A binder for this site on the flagellar export chaperone FlgN from Desulfomicrobiaceae faces two kinds of chemistry at once. The target's helices expose leucine, methionine and valine side chains among charged groups of both signs, so a partner has to cover nonpolar surface without stranding a charge away from water.

Target sequence: MEQLVVQSISRQAKGAQLLAMLLEEEHRLLRAGTPQAVAGVELMVQELVRQLAAERALVRRLLGGLGVERVGDLMAQMEEGSRAKCQEWLQALEAGEQKSARQSMINMDLAEALLQQTRGLLARIQRDVLPRESHVYTARGMWQRRAPDAALVHGRL

Starting binder, 63 residues: MFTAEDVLKMIEEGEDADDAMEILLDALEEDIKESDGDLDEALDNWIEAIEIIQKYREKKKKK

Computed backbone of the complex, before any changes:
Amino acid sequence: MEQLVVQSISRQAKGAQLLAMLLEEEHRLLRAGTPQAVAGVELMVQELVRQLAAERALVRRLLGGLGVERVGDLMAQMEEGSRAKCQEWLQALEAGEQKSARQSMINMDLAEALLQQTRGLLARIQRDVLPRESHVYTARGMWQRRAPDAALVHGRL
Amino acid sequence: MFTAEDVLKMIEEGEDADDAMEILLDALEEDIKESDGDLDEALDNWIEAIEIIQKYREKKKKK
């Protein structure tokens, strides 16, 4: 039972490390302007988060079977060598979780900034490309005052 | 399973790091779809594969 808890914590630590690595790659893909690749990474991130939640639930069940409430309570019962190993994994897990949380916030801020940049570009395109009320320039358009329909104004990332 | 050794071979053969990462991520997505919960070995492999590409990128930056 002790071994199963430590093994789950080790998987969680590795999963958190992988999560941080995927989020770092997501940042690069956002900067590169590759929305389909970003979406692919997001699907992997969501699945990894789901699997980490399942591992957390497993630990809760195992601790319940051992009659303790927290991993720290179980660690107090461990031999020194086993406790040190478990502590090492817990520290790695916390580090991976913190890095992942920071990178997720960075990615969210970048995604929002890119969205605002895209909206600004679309506004400039509409001003320069779409017909305006004009008495002189409108030979090809034989310009009309109505706004062009949705095609240019419905773009999204 | 696409392995860290496969990534190493791509880099040694001169594959661009960004292309290698794209190939790796496509393979990982497929592995996740076909996985039935053998995470212990898979996690180590996935981490190592990504680290190889990251180290290669860092080498190029220092040049």

The binder meets the site with its second and third helices. All structures and effects on binding described here are computed from models of the complex, not measured. Each mutant is made from, and compared with, the best design so far, called the parent.

## Mutant 1: Trp46Met

Trp46, on the binder's third helix, rests against target Leu18. Replacing it with methionine is predicted to weaken binding to the target. Met46 still reaches target Leu18, and binder Asp40 gains a salt bridge to target Lys14, but a slender, flexible chain probably fills the space less well than the broad indole ring.

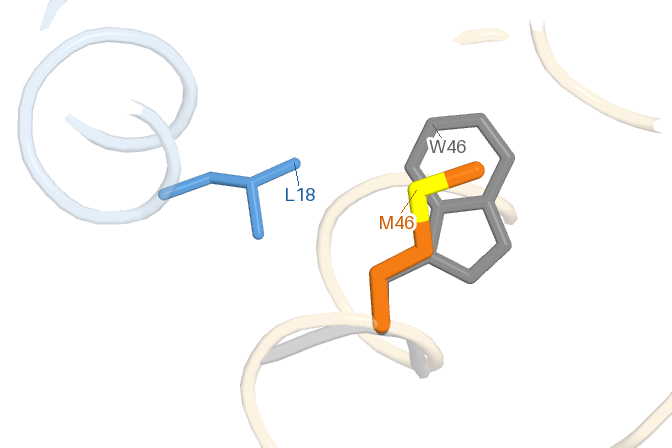
Trp46Met beside target Leu18, with the old side chain in gray, the new one in orange and the target in blue. Here and below, any dashes link polar atoms that lie close in one sampled model; the text follows the consensus of the predictions, so the two can differ.

## Mutant 2: Ala17Pro and Glu22Gln

Neither Ala17 nor Glu22, on the binder's second helix, has a lasting contact with the target. With both changes, predicted binding improves, and this mutant becomes the parent. Pro17 stays clear of the target, Gln22 grazes target Ala37, and binder Gln54 loses its hydrogen bond to target Glu24. These contacts do not explain the gain, and neither change can be credited alone.

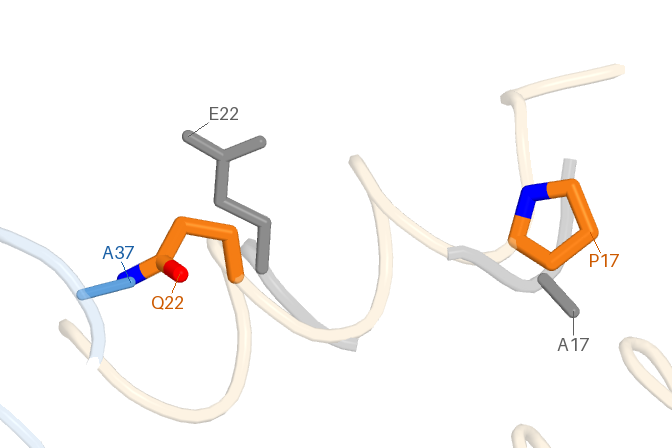
Glu22Gln and Ala17Pro, shown with target Ala37.

## Mutant 3: Leu43His

Binder Leu43, on the third helix, lies against target Arg11, Lys14 and Gly15. The histidine form is predicted to perform worse than the parent. His43 keeps only the glycine contact. Leucine likely suits the hydrocarbon stems of the target's arginine and lysine better than a polar ring does.

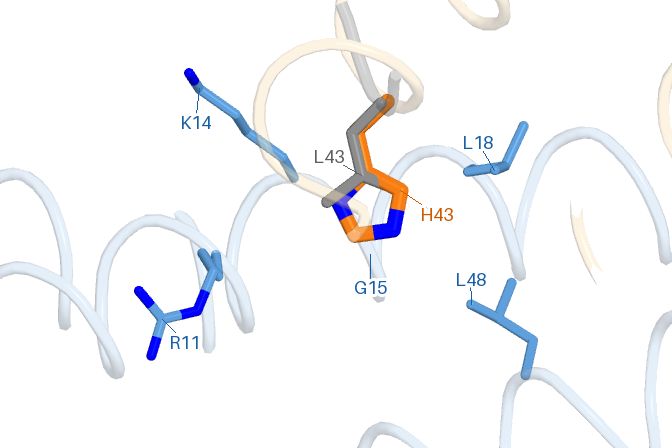
Leu43His among target Arg11, Lys14, Gly15, Leu18 and Leu48.

## Mutant 4: Asp18Ala and Glu29Gln

On the binder's second helix, Asp18 forms a salt bridge with target Arg28, and Glu29 leans on target Met44. Together, these charge-removing changes leave predicted binding about as it is, and the parent stays. Ala18 loses contact, while Gln29 touches target Gly40 and Met44. Binder Gln54 gains a hydrogen bond to target Glu25, and binder Lys61 approaches the like-charged target Arg28. The lost bridge may matter little, or gains and losses may cancel.

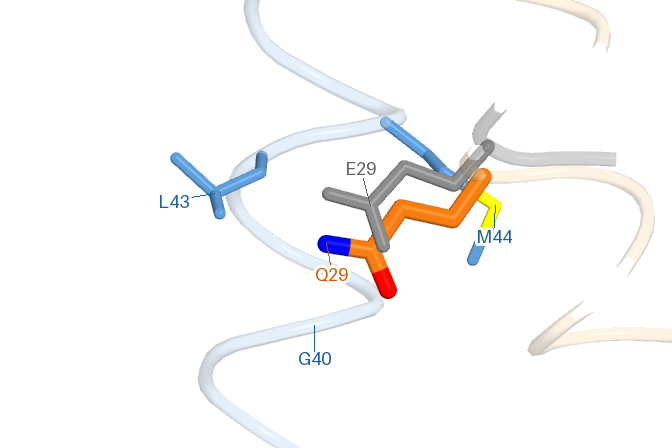
Glu29Gln with target Gly40, Leu43 and Met44.

## Mutant 5: Gln22Glu and Arg57Ala

Binder Gln22 brushes target Ala37. Arg57, on the binder's third helix, forms a salt bridge with target Glu25 and lies against target Arg28 despite their like charges. With these two changes, modelled binding suffers badly. Glu22 keeps the light contact, whereas Ala57 has no steady partner. Losing the arginine's interactions is the likelier cause, although this pair does not separate the changes.

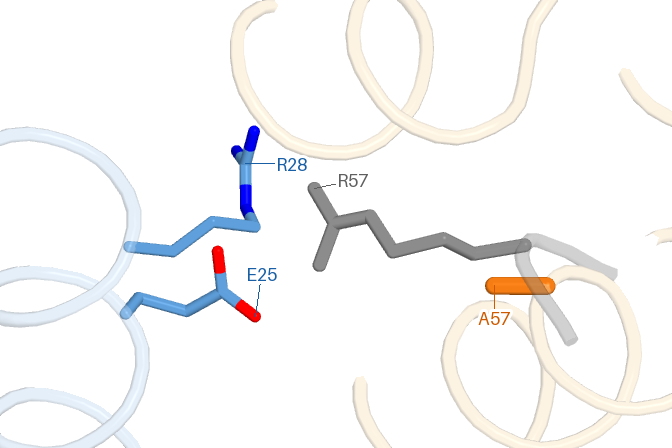
Arg57Ala opposite target Glu25 and Arg28.

## Mutant 6: Leu43Arg and Trp46Met

Binder Leu43 contacts target Arg11, Lys14 and Gly15, and binder Trp46 covers target Leu18. Against the target, the double mutant is predicted to fare worse than the parent. Arg43 touches target Lys14 and hydrogen-bonds to target Gln51 and the backbone of target Arg11, while Met46 stays on target Leu18. The binder shifts, however, and its Asp40 loses the salt bridge to target Arg11. The new hydrogen bonds apparently do not repay the disruption, though Trp46Met is already unfavorable alone.

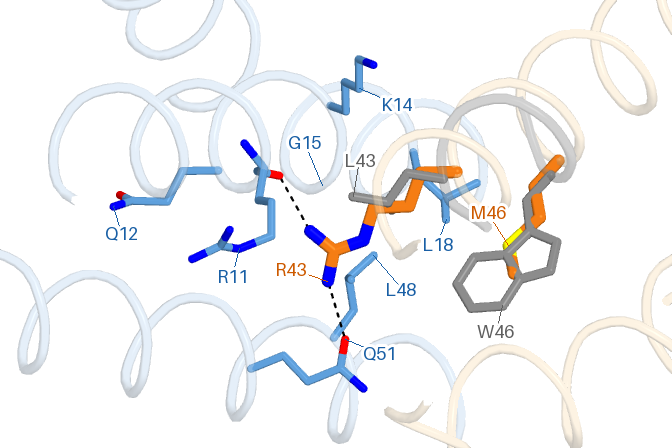
Leu43Arg and Trp46Met, with target residues including Arg11, Lys14, Leu18 and Gln51.

## Mutant 7: Ile47Thr

Ile47, on the binder's third helix, spans target Lys14, Gln17, Leu18 and Met21. The smaller, more polar threonine is expected to weaken binding. Thr47 reaches only target Met21, which suggests that isoleucine's nonpolar bulk is needed to cover this patch.

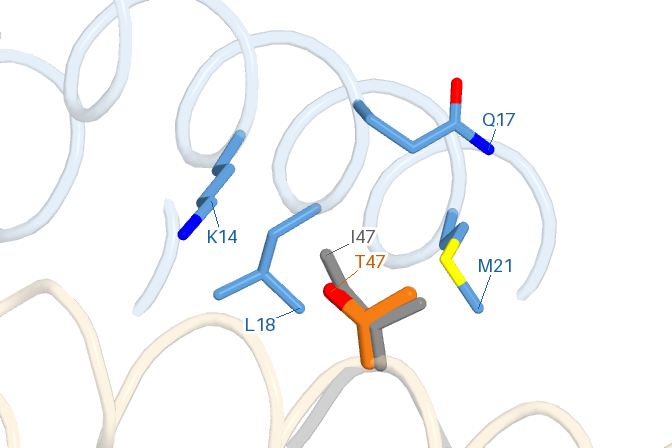
Ile47Thr facing target Lys14, Gln17, Leu18 and Met21.

## Mutant 8: Leu25Lys and Leu43Ala

Leu25, on the binder's second helix, touches target Glu25 and Met44, while binder Leu43 sits against target Arg11, Lys14 and Gly15. When both are changed, computed binding suffers severely. The mutant cannot be placed reliably, so its contacts are unknown. Adding charge near one nonpolar contact while shrinking another plausibly undermines both helices' hold.

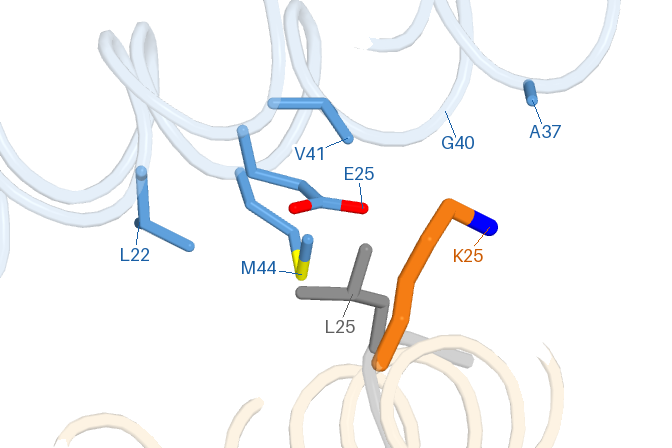
Leu25Lys with target Leu22, Glu25, Ala37, Gly40, Val41 and Met44.

## Mutant 9: Leu43Glu

Binder Leu43, next to target Arg11, Lys14 and Gly15, now becomes acidic. This form performs worse than the parent in the predictions. Glu43 touches target Lys14 and hydrogen-bonds to the backbone of target Gly15, and binder Leu28 picks up target Leu22. Binder Asp40, however, loses both its packing and its salt bridge with target Arg11. Despite the positive charges nearby, the position seems to prefer a nonpolar side chain.

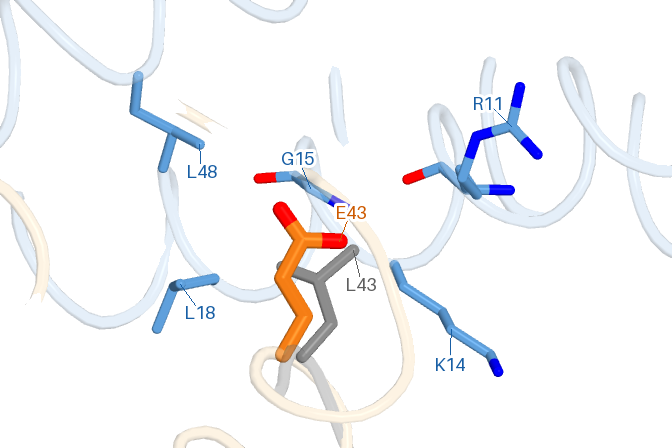
Leu43Glu among target Arg11, Lys14, Gly15, Leu18 and Leu48.

## Mutant 10: Asp44Arg and Arg57Glu

On the binder's third helix, Asp44 forms a salt bridge with target Lys14, and Arg57 with target Glu25. Reversing both charges is predicted to weaken binding greatly. No trustworthy arrangement of the complex emerges. Each attraction would become a repulsion in the parent's geometry, a likely explanation, though the share of each change is unknown.

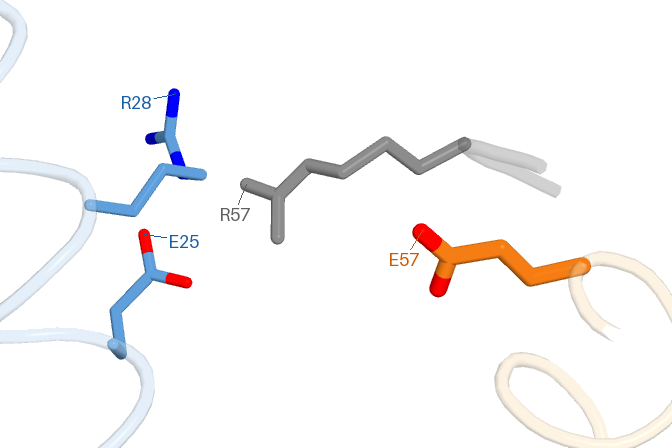
Arg57Glu near target Glu25 and Arg28, with the mutant overlaid on the parent's pose.

## Mutant 11: Leu28Glu and Leu39Glu

Leu28, on the binder's second helix, only skims target Met44, and Leu39, on its third, rests on target Gln51. With glutamate at both positions, predicted binding falls sharply. The model finds no dependable placement. The cost may come from partly burying carboxylates or from adding charge to an already acidic binder, and it cannot be assigned to either change.

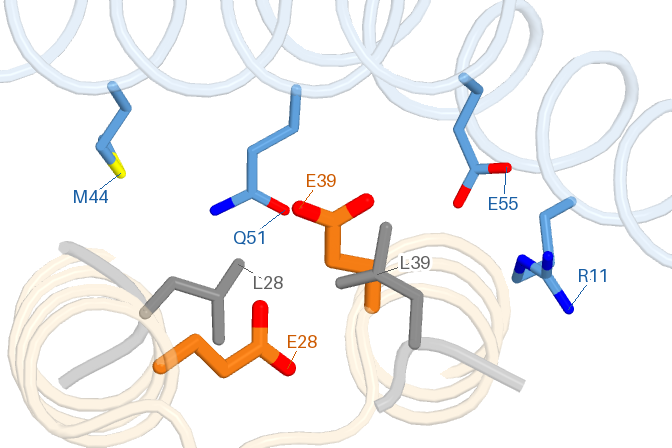
Leu39Glu and Leu28Glu overlaid on the parent's pose, with target Arg11, Met44, Gln51 and Glu55.

## Mutant 12: Glu51Gln

Glu51, on the binder's third helix, lies along target Met21. The glutamine form is computed to perform on a par with the parent and is not carried forward. Binder Gln51 keeps the same contact, which probably depends on the side chain's shape more than its charge.

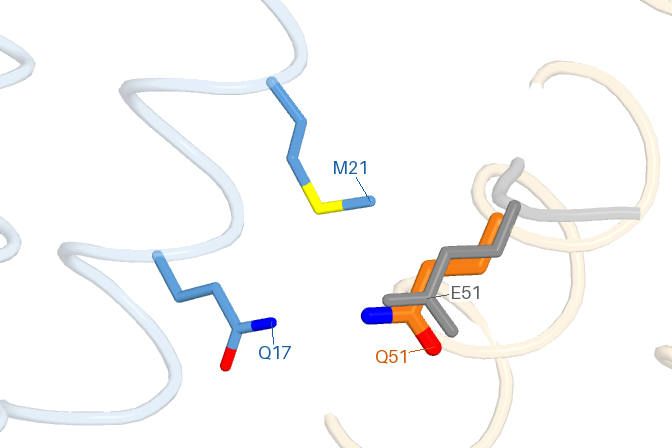
Glu51Gln beside target Gln17 and Met21.

## Mutant 13: Asp44Glu

Binder Asp44 both touches target Lys14 and pairs with its charge. The conservative change to glutamate is predicted to weaken binding. Glu44 retains both interactions, so the contacts do not account for the loss. The longer chain may be costlier to hold in place.

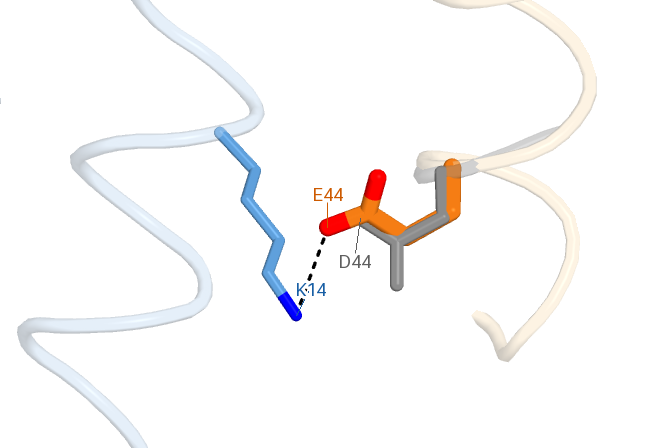
Asp44Glu next to target Lys14.

## Mutant 14: Leu25Ile

Binder Leu25 contacts target Glu25 and Met44. With isoleucine in its place, modelled binding improves, making this the new parent. Ile25 instead meets target Leu22 and Val41, and binder Ile32 gains target Leu48 and Gln51. Branching closer to the backbone appears to direct the same nonpolar volume toward more hydrophobic partners.

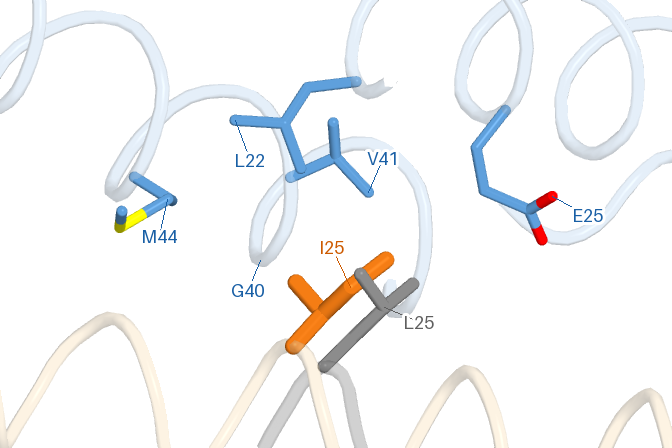
Leu25Ile with target Leu22, Glu25, Gly40, Val41 and Met44.

## Mutant 15: Leu28Ala

In this parent, binder Leu28 sits against target Met44. The alanine form is predicted to outperform the parent and replaces it. Ala28 still touches target Met44, which binder Ile25 now reaches too. Binder Asp40 gains a salt bridge to target Lys14, although binder Glu29 nears the like-charged target Glu47. A small, uncharged side chain may let neighboring residues settle more closely onto the target.

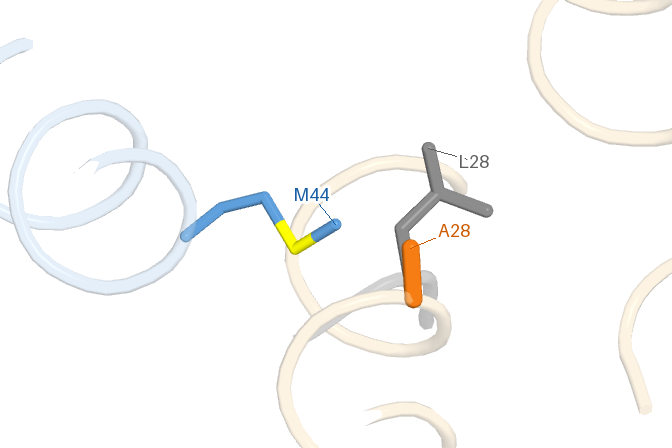
Leu28Ala beside target Met44.

## Mutant 16: Arg57Ala

Binder Arg57 still pairs with target Glu25 and lies against target Arg28. Truncating it to alanine is predicted to weaken binding greatly, so the parent stays. Ala57 makes no lasting contact. This single change isolates the arginine, whose salt bridge and packing seem to outweigh any repulsion from target Arg28.

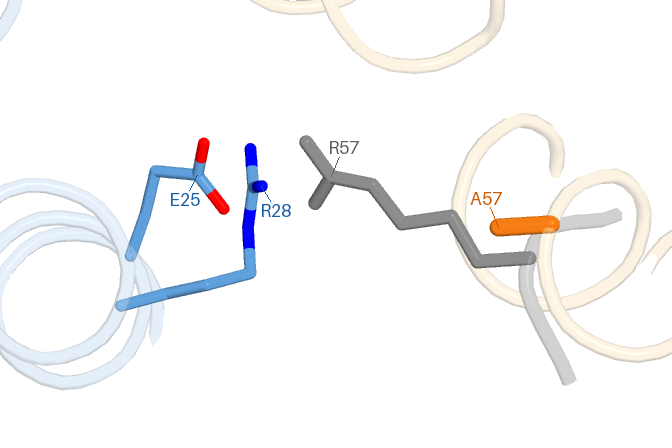
Arg57Ala with target Glu25 and Arg28.

## The resulting design

The best design carries Ala17Pro, Glu22Gln, Leu25Ile and Leu28Ala. Its predicted binding is far better than that of the starting binder, and its interface is modelled with confidence.

Final sequence: MFTAEDVLKMIEEGEDPDDAMQILIDAAEEDIKESDGDLDEALDNWIEAIEIIQKYREKKKKK

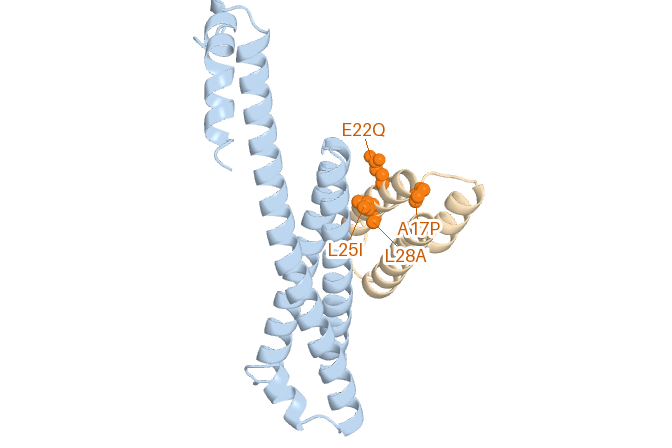
The whole final complex, with the target in pale blue, the binder in pale orange and side chains that differ from the start as orange spheres.

The predictions favor a nonpolar center flanked by matched charges. On the binder's third helix, that means Leu43 against target Arg11 and Lys14, the large ring of Trp46 on target Leu18 and Met44, and Ile47 across target Lys14, Gln17, Leu18 and Met21. On its second helix, fit appears to count for more than bulk: branched Ile25 covers target Leu22, Val41 and Met44, with small Ala28 alongside and the untested Ile32 extending the contact.

At the flanks, the models favor binder Arg57 opposite target Glu25 and the short acid of binder Asp44 opposite target Lys14. They tolerate neutral replacements at binder position 51, and at 18 and 29 together. They disfavor removing binder Arg57, placing polar or charged groups at binder position 43, and trimming binder Trp46 or Ile47. The paired changes also argue against reversing the flanking charges or putting charges in place of interface leucines.